The target is YfaE from Thaumasiovibrio, a protein involved in maintaining class I ribonucleotide reductase. The binding site is made of loops that mix hydrophobic, polar and charged side chains, and the binder is an 89-residue helical minibinder.

Target sequence: MIKIDINQGEEVVYLDTEDNLLESLAEQGIDAEAQCKDGFCGSCKCTMLEGEVEYTQSALAFVMPDEILPCICKPLTSLKLANVTYHIKSK

Starting binder sequence: GNLSRREERRIIRNFRENIIDYVEYARRNGMSEEEVISMFVNPFERLAERSREKARFVLRILRRIKREDPELRRLLERLIREVERLLRQ

Here is the predicted structure of the unmutated complex.
Amino acid sequence: MIKIDINQGEEVVYLDTEDNLLESLAEQGIDAEAQCKDGFCGSCKCTMLEGEVEYTQSALAFVMPDEILPCICKPLTSLKLANVTYHIKSK
Amino acid sequence: GNLSRREERRIIRNFRENIIDYVEYARRNGMSEEEVISMFVNPFERLAERSREKARFVLRILRRIKREDPELRRLLERLIREVERLLRQ
């Protein structure tokens, strides 16, 4: 079971039912900031404190070694993420 | 779906901020300008293979940032030259 910890404030179970981490968070009620959703603008960028991801396409946006782009990756392990800008969705 | 003007301006702002942040990182870590350029150009080629429409949108954004940000002008001139070369294929 893969779990995603967000800013030490929310924890969701990752379900591999969506195309990427960003959309999986949205399915779980976490509406994280994103604009292009195609890995070039960097708006979805956040820090990965712990864990590993695999990219589903090449990232065009510049990222530091400890940063990831949720809109174009999937977790390989449970993740601890920091500096995520998000809202909780009310359904 | 077409992007609204508001959405496009937010993409431009975020892209510009991403470039600025990485230029600062590269300077602090002694990366050459050639290294920074290749880190953009290699994945740009992958994007262009996937979608020429999205690649052309990125080119338009780069041109917009170059016009609006004199501090990035020299870097963006080099990036745009490479991007244009790739899109002429």

All structures and binding effects here are model predictions, so experiments might show something different. Each design is made from the working design, the best so far, and its mutations are carried forward only if it improves on it.

## Design 1: Asn18

Phenylalanine goes in place of the binder's Asn18, a first-helix residue that lies against target Phe62 and hydrogen-bonds to its backbone. The predicted effect on binding is a loss. No reliable bound arrangement emerges, plausibly because the ring adds bulk and cannot make the amide's hydrogen bond.

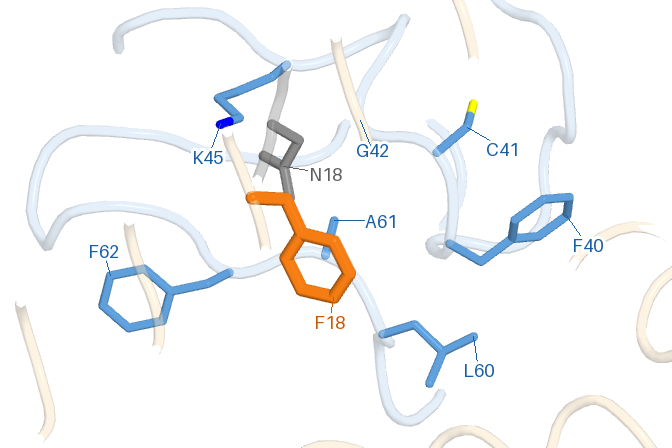
Phenylalanine in place of Asn18 near target Cys41, Ala61 and Phe62, with the old side chain gray, the new one orange and target residues blue. Throughout, dashed lines are the polar contacts of just the one model drawn; only those that persist from model to model count as bonds in the text.

## Design 2: Phe15

Arginine goes in place of Phe15, which reaches from the first helix to target Phe40 and Cys41 and shares a backbone hydrogen bond with the latter. The prediction is that the binder may well bind less avidly. Its placement becomes uncertain, probably because a charged group suits this hydrophobic patch poorly.

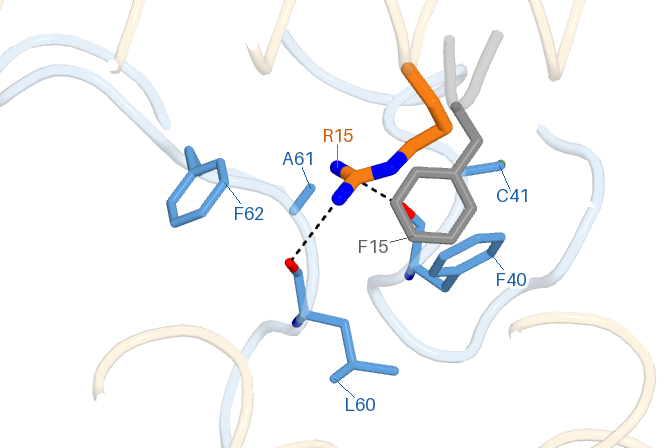
Arginine in place of Phe15, near target Phe40, Cys41 and Leu60.

## Design 3: Arg10 and Phe40

This design has glutamate in place of Arg10, which touches target Gln35 from the first helix, and aspartate in place of the binder's own Phe40, which touches target Leu60 and Phe62 from the second. Computed against the working design, the outcome is about flat, and neither mutation is kept.

Glu10 still meets target Gln35, while Asp40 retains only target Leu60. Binder Asn18 gains contact with target Ala61, and binder Asp21 forms a salt bridge with target Lys45. These gains may offset the lost aromatic contact.

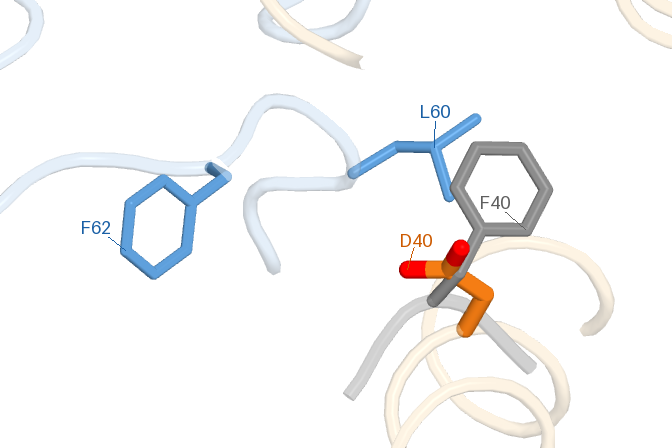
Aspartate in place of binder Phe40, beside target Leu60 and Phe62.

## Design 4: Arg10 and Pro43

Threonine goes in place of Arg10, beside target Gln35, and isoleucine in place of Pro43, which rests on target Ala59 and Leu60 from the second helix. As modelled, the pair may render the binder less potent. No dependable complex is found. Isoleucine might crowd the target loop, but the two effects cannot be separated.

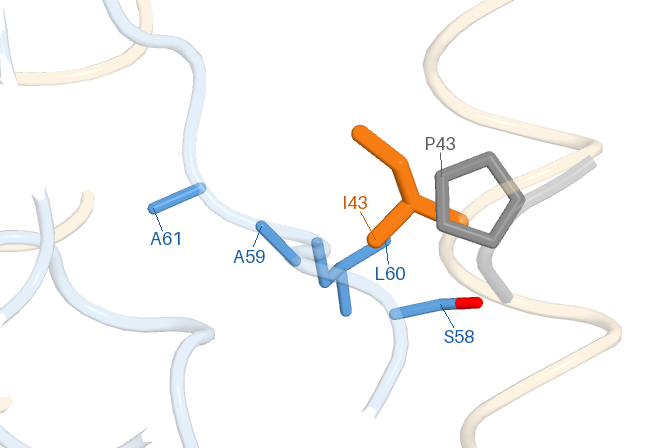
Isoleucine in place of Pro43, overlaid on the earlier design's pose near target Ala59 and Leu60.

## Design 5: Arg10

Alanine goes in place of Arg10, the neighbor of target Gln35. Under this mutation, predicted affinity goes up, and Ala10 joins the working design. It still touches Gln35, so the contacts do not explain the gain. Perhaps a methyl group serves here without the cost of restraining a long, charged side chain.

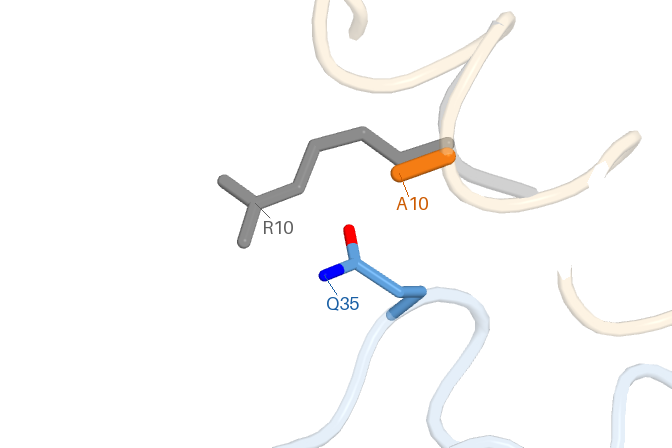
Alanine in place of Arg10, beside target Gln35.

## Design 6: Lys54

Tyrosine goes in place of Lys54, a third-helix residue that leans on target Asp38 and forms a salt bridge with it. The computed verdict on binding is a large loss. The binder has no clear position on the target, and a likely reason is that tyrosine both removes the charge pairing and introduces a bulky ring.

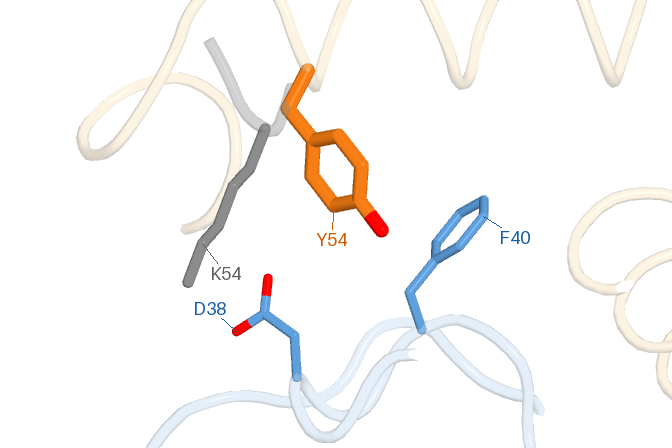
Tyrosine in place of Lys54, near target Asp38 and Phe40.

## Design 7: Phe15

Leucine goes in place of Phe15, which sits against target Phe40 and Cys41. By the prediction, the binder may well bind much as before, so Phe15 stays. Leucine only grazes those residues. Set beside the arginine result, this suggests that hydrophobic character matters more here than the ring itself.

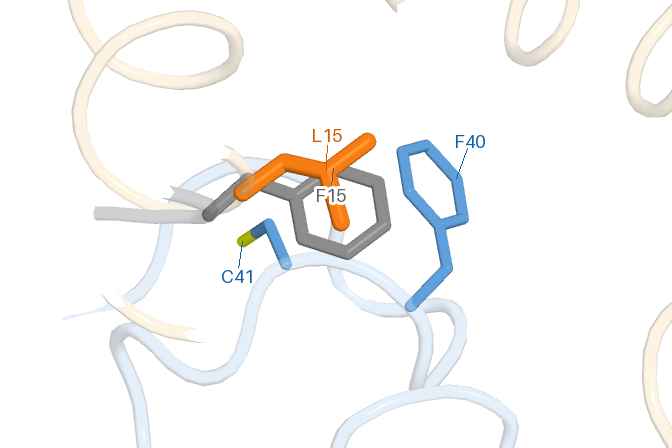
Leucine in place of Phe15, beside target Phe40 and Cys41.

## Design 8: Ala10 and Val36

Asparagine goes in place of Ala10, next to target Gln35, and alanine in place of Val36, a second-helix contact for target Phe62. Against the working design, the computed outcome is negative for binding. The bound geometry is uncertain, and the cause could be the larger polar residue at position 10, thinner packing at 36, or both.

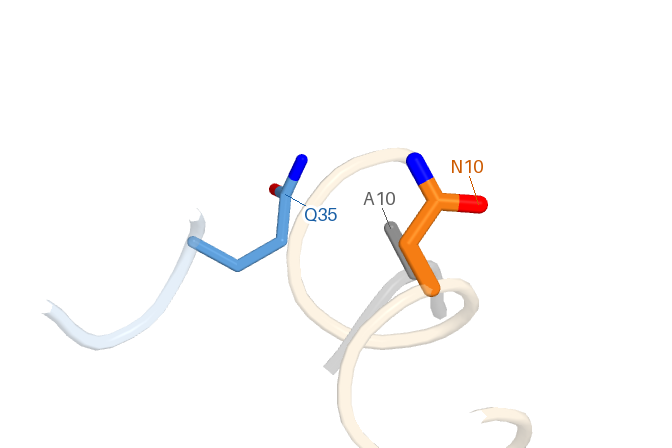
Asparagine in place of Ala10, beside target Gln35.

## Design 9: Arg46

Leucine goes in place of Arg46, which touches target Ser58 from the second helix. This is expected to leave the binder about equally potent, and it is not kept. Leucine makes the same contact, which suggests that the positive charge contributes little here.

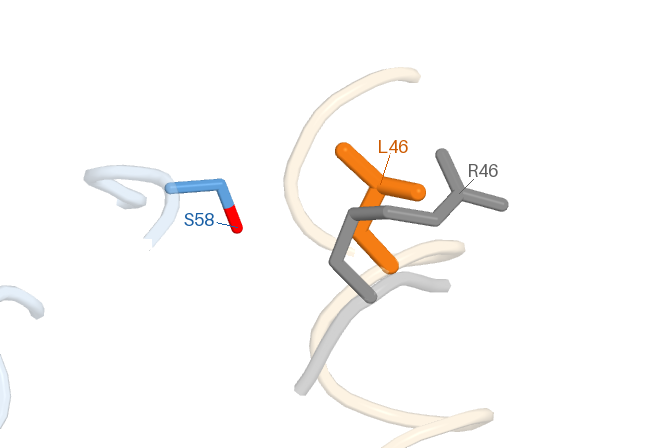
Leucine in place of Arg46, beside target Ser58.

## Design 10: Lys54

Glutamate goes in place of Lys54, the salt-bridge partner of target Asp38. Under this mutation, modelled affinity goes down. Glu54 puts a negative charge close to Asp38, and the repulsion probably outweighs a new contact between binder Tyr22 and target Val63. Both replacements for this lysine give up the salt bridge, though tyrosine's larger loss suggests that shape matters too.

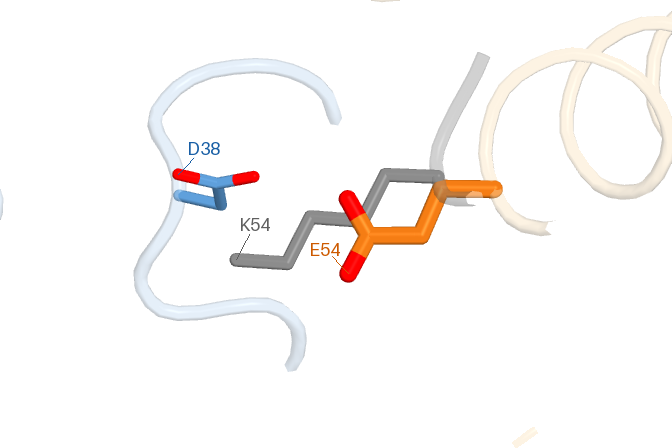
Glutamate in place of Lys54, beside target Asp38.

## Design 11: Val58

Alanine goes in place of Val58, which nestles against target Phe40 and Leu60 from the third helix. The predicted result is a large loss of binding. No convincing complex forms in the model. Trimming valine's branches probably leaves a gap between hydrophobic surfaces.

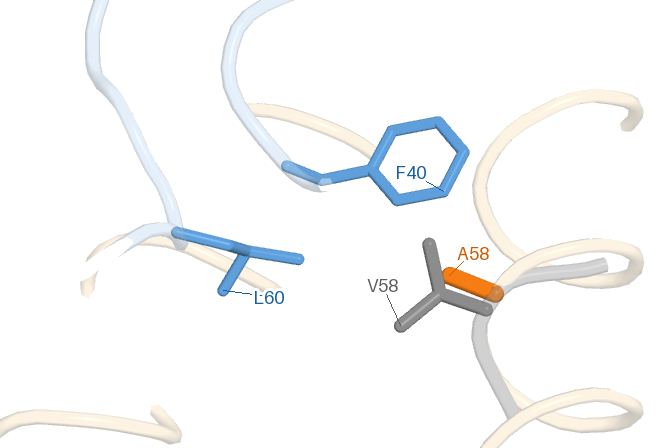
Alanine in place of Val58, near target Phe40 and Leu60.

## Design 12: Pro43

Tryptophan goes in place of Pro43, which contacts target Leu60 in the working design. With it, the modelled binder may well bind far less avidly. It cannot be placed reliably, and the simplest inference is that the large indole ring finds too little room against the target loop.

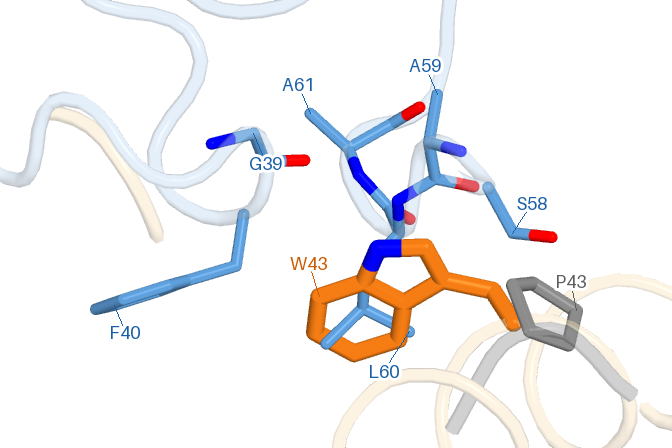
Tryptophan in place of Pro43, overlaid on the earlier design's pose near target Phe40, Ala59 and Leu60.

## Design 13: Asn18 and Arg50

Glycine goes in place of Asn18, which hydrogen-bonds to the backbone of target Phe62. Glutamine goes in place of Arg50, a loop residue that forms a salt bridge with target Asp38 and touches target Gln57. Computed against the working design, the outcome is strongly negative.

No trustworthy bound structure results. The pair removes groups that supply a hydrogen bond and a salt bridge, and glycine may also loosen the helix, but each mutation's share is unknown.

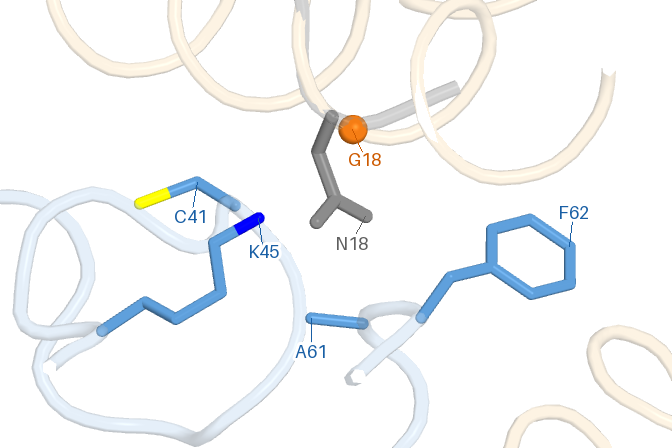
Glycine in place of Asn18, overlaid on the earlier design's pose near target Ala61 and Phe62.

## Design 14: Leu3 and Ser51

Phenylalanine goes in place of Leu3, and arginine in place of Ser51. Both old residues lie in binder loops and make no lasting contact with the target. The pair is predicted to render the binder far more potent, and both mutations enter the working design.

Phe3 settles against target Cys36, and Arg51 forms a salt bridge with target Asp38. Binder Tyr22 picks up target Val63, while binder Arg50 lets go of target Gln57. Drawing unused loop positions into the interface probably explains the gain, though neither mutation is tested alone.

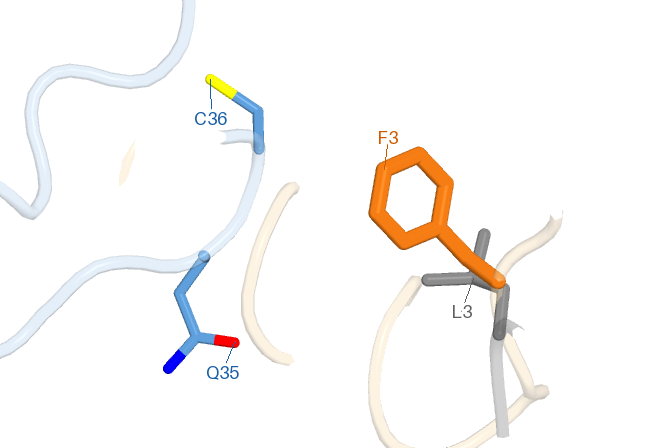
Phenylalanine in place of Leu3, near target Gln35 and Cys36.

## Design 15: Glu7 and Phe40

Glycine goes in place of Glu7, which brushes target Gln35 from the first helix, and leucine in place of binder Phe40, which lies on target Leu60 and Phe62. Under these mutations, computed affinity drops sharply. There is no well-defined complex to inspect. Since aspartate at position 40 is tolerated in design 3, glycine weakening the helix is a reasonable suspect, but neither design isolates the cause.

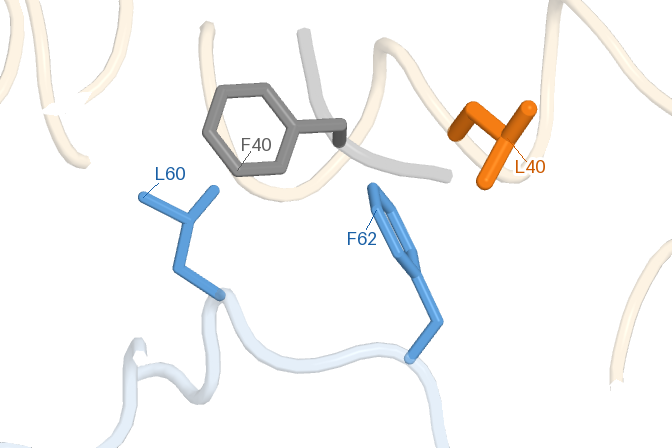
Leucine in place of binder Phe40, beside target Leu60 and Phe62.

## Design 16: Pro43 and Leu47

On the second helix, alanine goes in place of Pro43, which rests on target Leu60, and tyrosine in place of Leu47, which only just reaches that residue. The predicted effect on binding is a gain, and both are carried forward.

Ala43 keeps the contact with target Leu60. Tyr47 lies against target Leu60 and Asp38 and hydrogen-bonds to the latter, so its ring and hydroxyl seem suited to this mixed surface. Alanine stays small and favors a helix more than proline does, so either mutation could contribute.

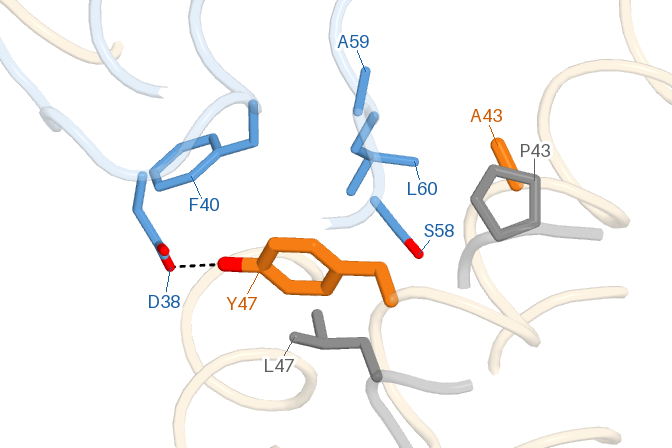
Tyrosine in place of Leu47 and alanine in place of Pro43, near target Asp38, Phe40 and Leu60.

## Design 17: Tyr22

Methionine goes in place of Tyr22, a first-helix residue touching target Phe62 and Val63. The prediction is that the binder may well bind more avidly, and Met22 is kept.

Methionine retains only the Phe62 contact, while its neighbors rearrange. Binder Asn14, Asn18 and Tyr25 gain target Cys41, Ala61 and Phe62, respectively. Binder Ile19 and Val36 lose target Phe62, and Tyr25 loses target Pro65. A flexible side chain may let the first helix seat better, though these mixed changes leave the cause open.

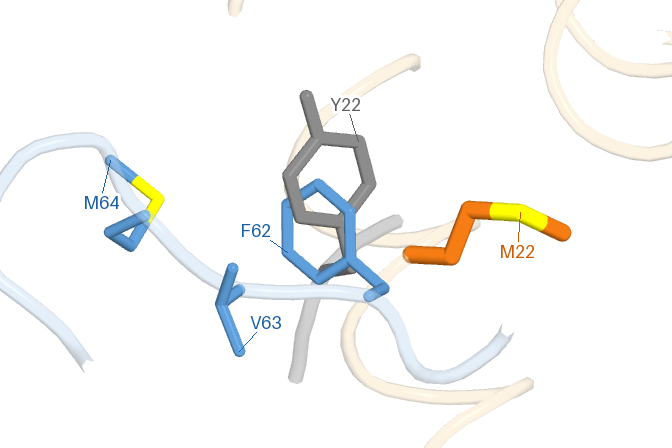
Methionine in place of Tyr22, near target Phe62, Val63 and Met64.

## What the target wants

Design 17 is the best overall, with predicted binding far better than the start. It carries Phe3, Ala10, Met22, Ala43, Tyr47 and Arg51.

Final binder sequence: GNFSRREERAIIRNFRENIIDMVEYARRNGMSEEEVISMFVNAFERYAERRREKARFVLRILRRIKREDPELRRLLERLIREVERLLRQ

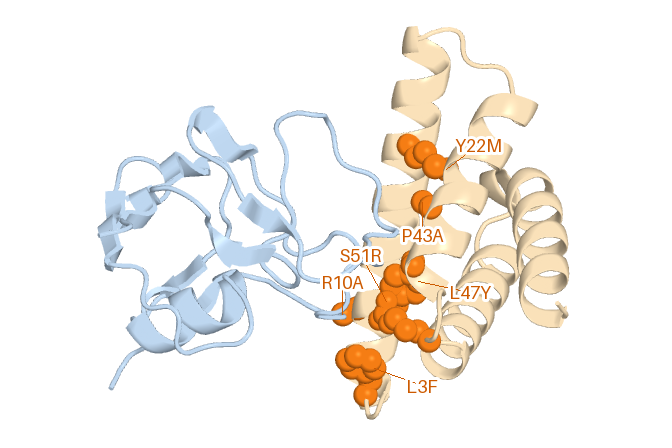
The final complex, with the target pale blue, the binder pale orange and side chains that differ from the start as orange spheres.

The predictions favor hydrophobic cover for target Phe40, Cys41, Leu60 and Phe62. On the binder, that means phenylalanine or leucine at 15, valine at 58 and methionine at 22, supported by Tyr25, Phe44 and Phe57. Around target Asp38, they favor positive charges and a hydrogen-bond donor, supplied by binder Lys54, Arg51 and Tyr47. The evidence for Arg51 is shared with Phe3, which reaches target Cys36, and that for Tyr47 with Ala43.

They also favor asparagine at binder position 18, bonded to the backbone of target Phe62, and small side chains at 10 and 43, while 46 accepts arginine or leucine. They argue against arginine at 15, phenylalanine at 18, bulk at 43, giving up the positive charge at 54 and shrinking 58. More tentatively, they argue against introducing glycine into the first helix.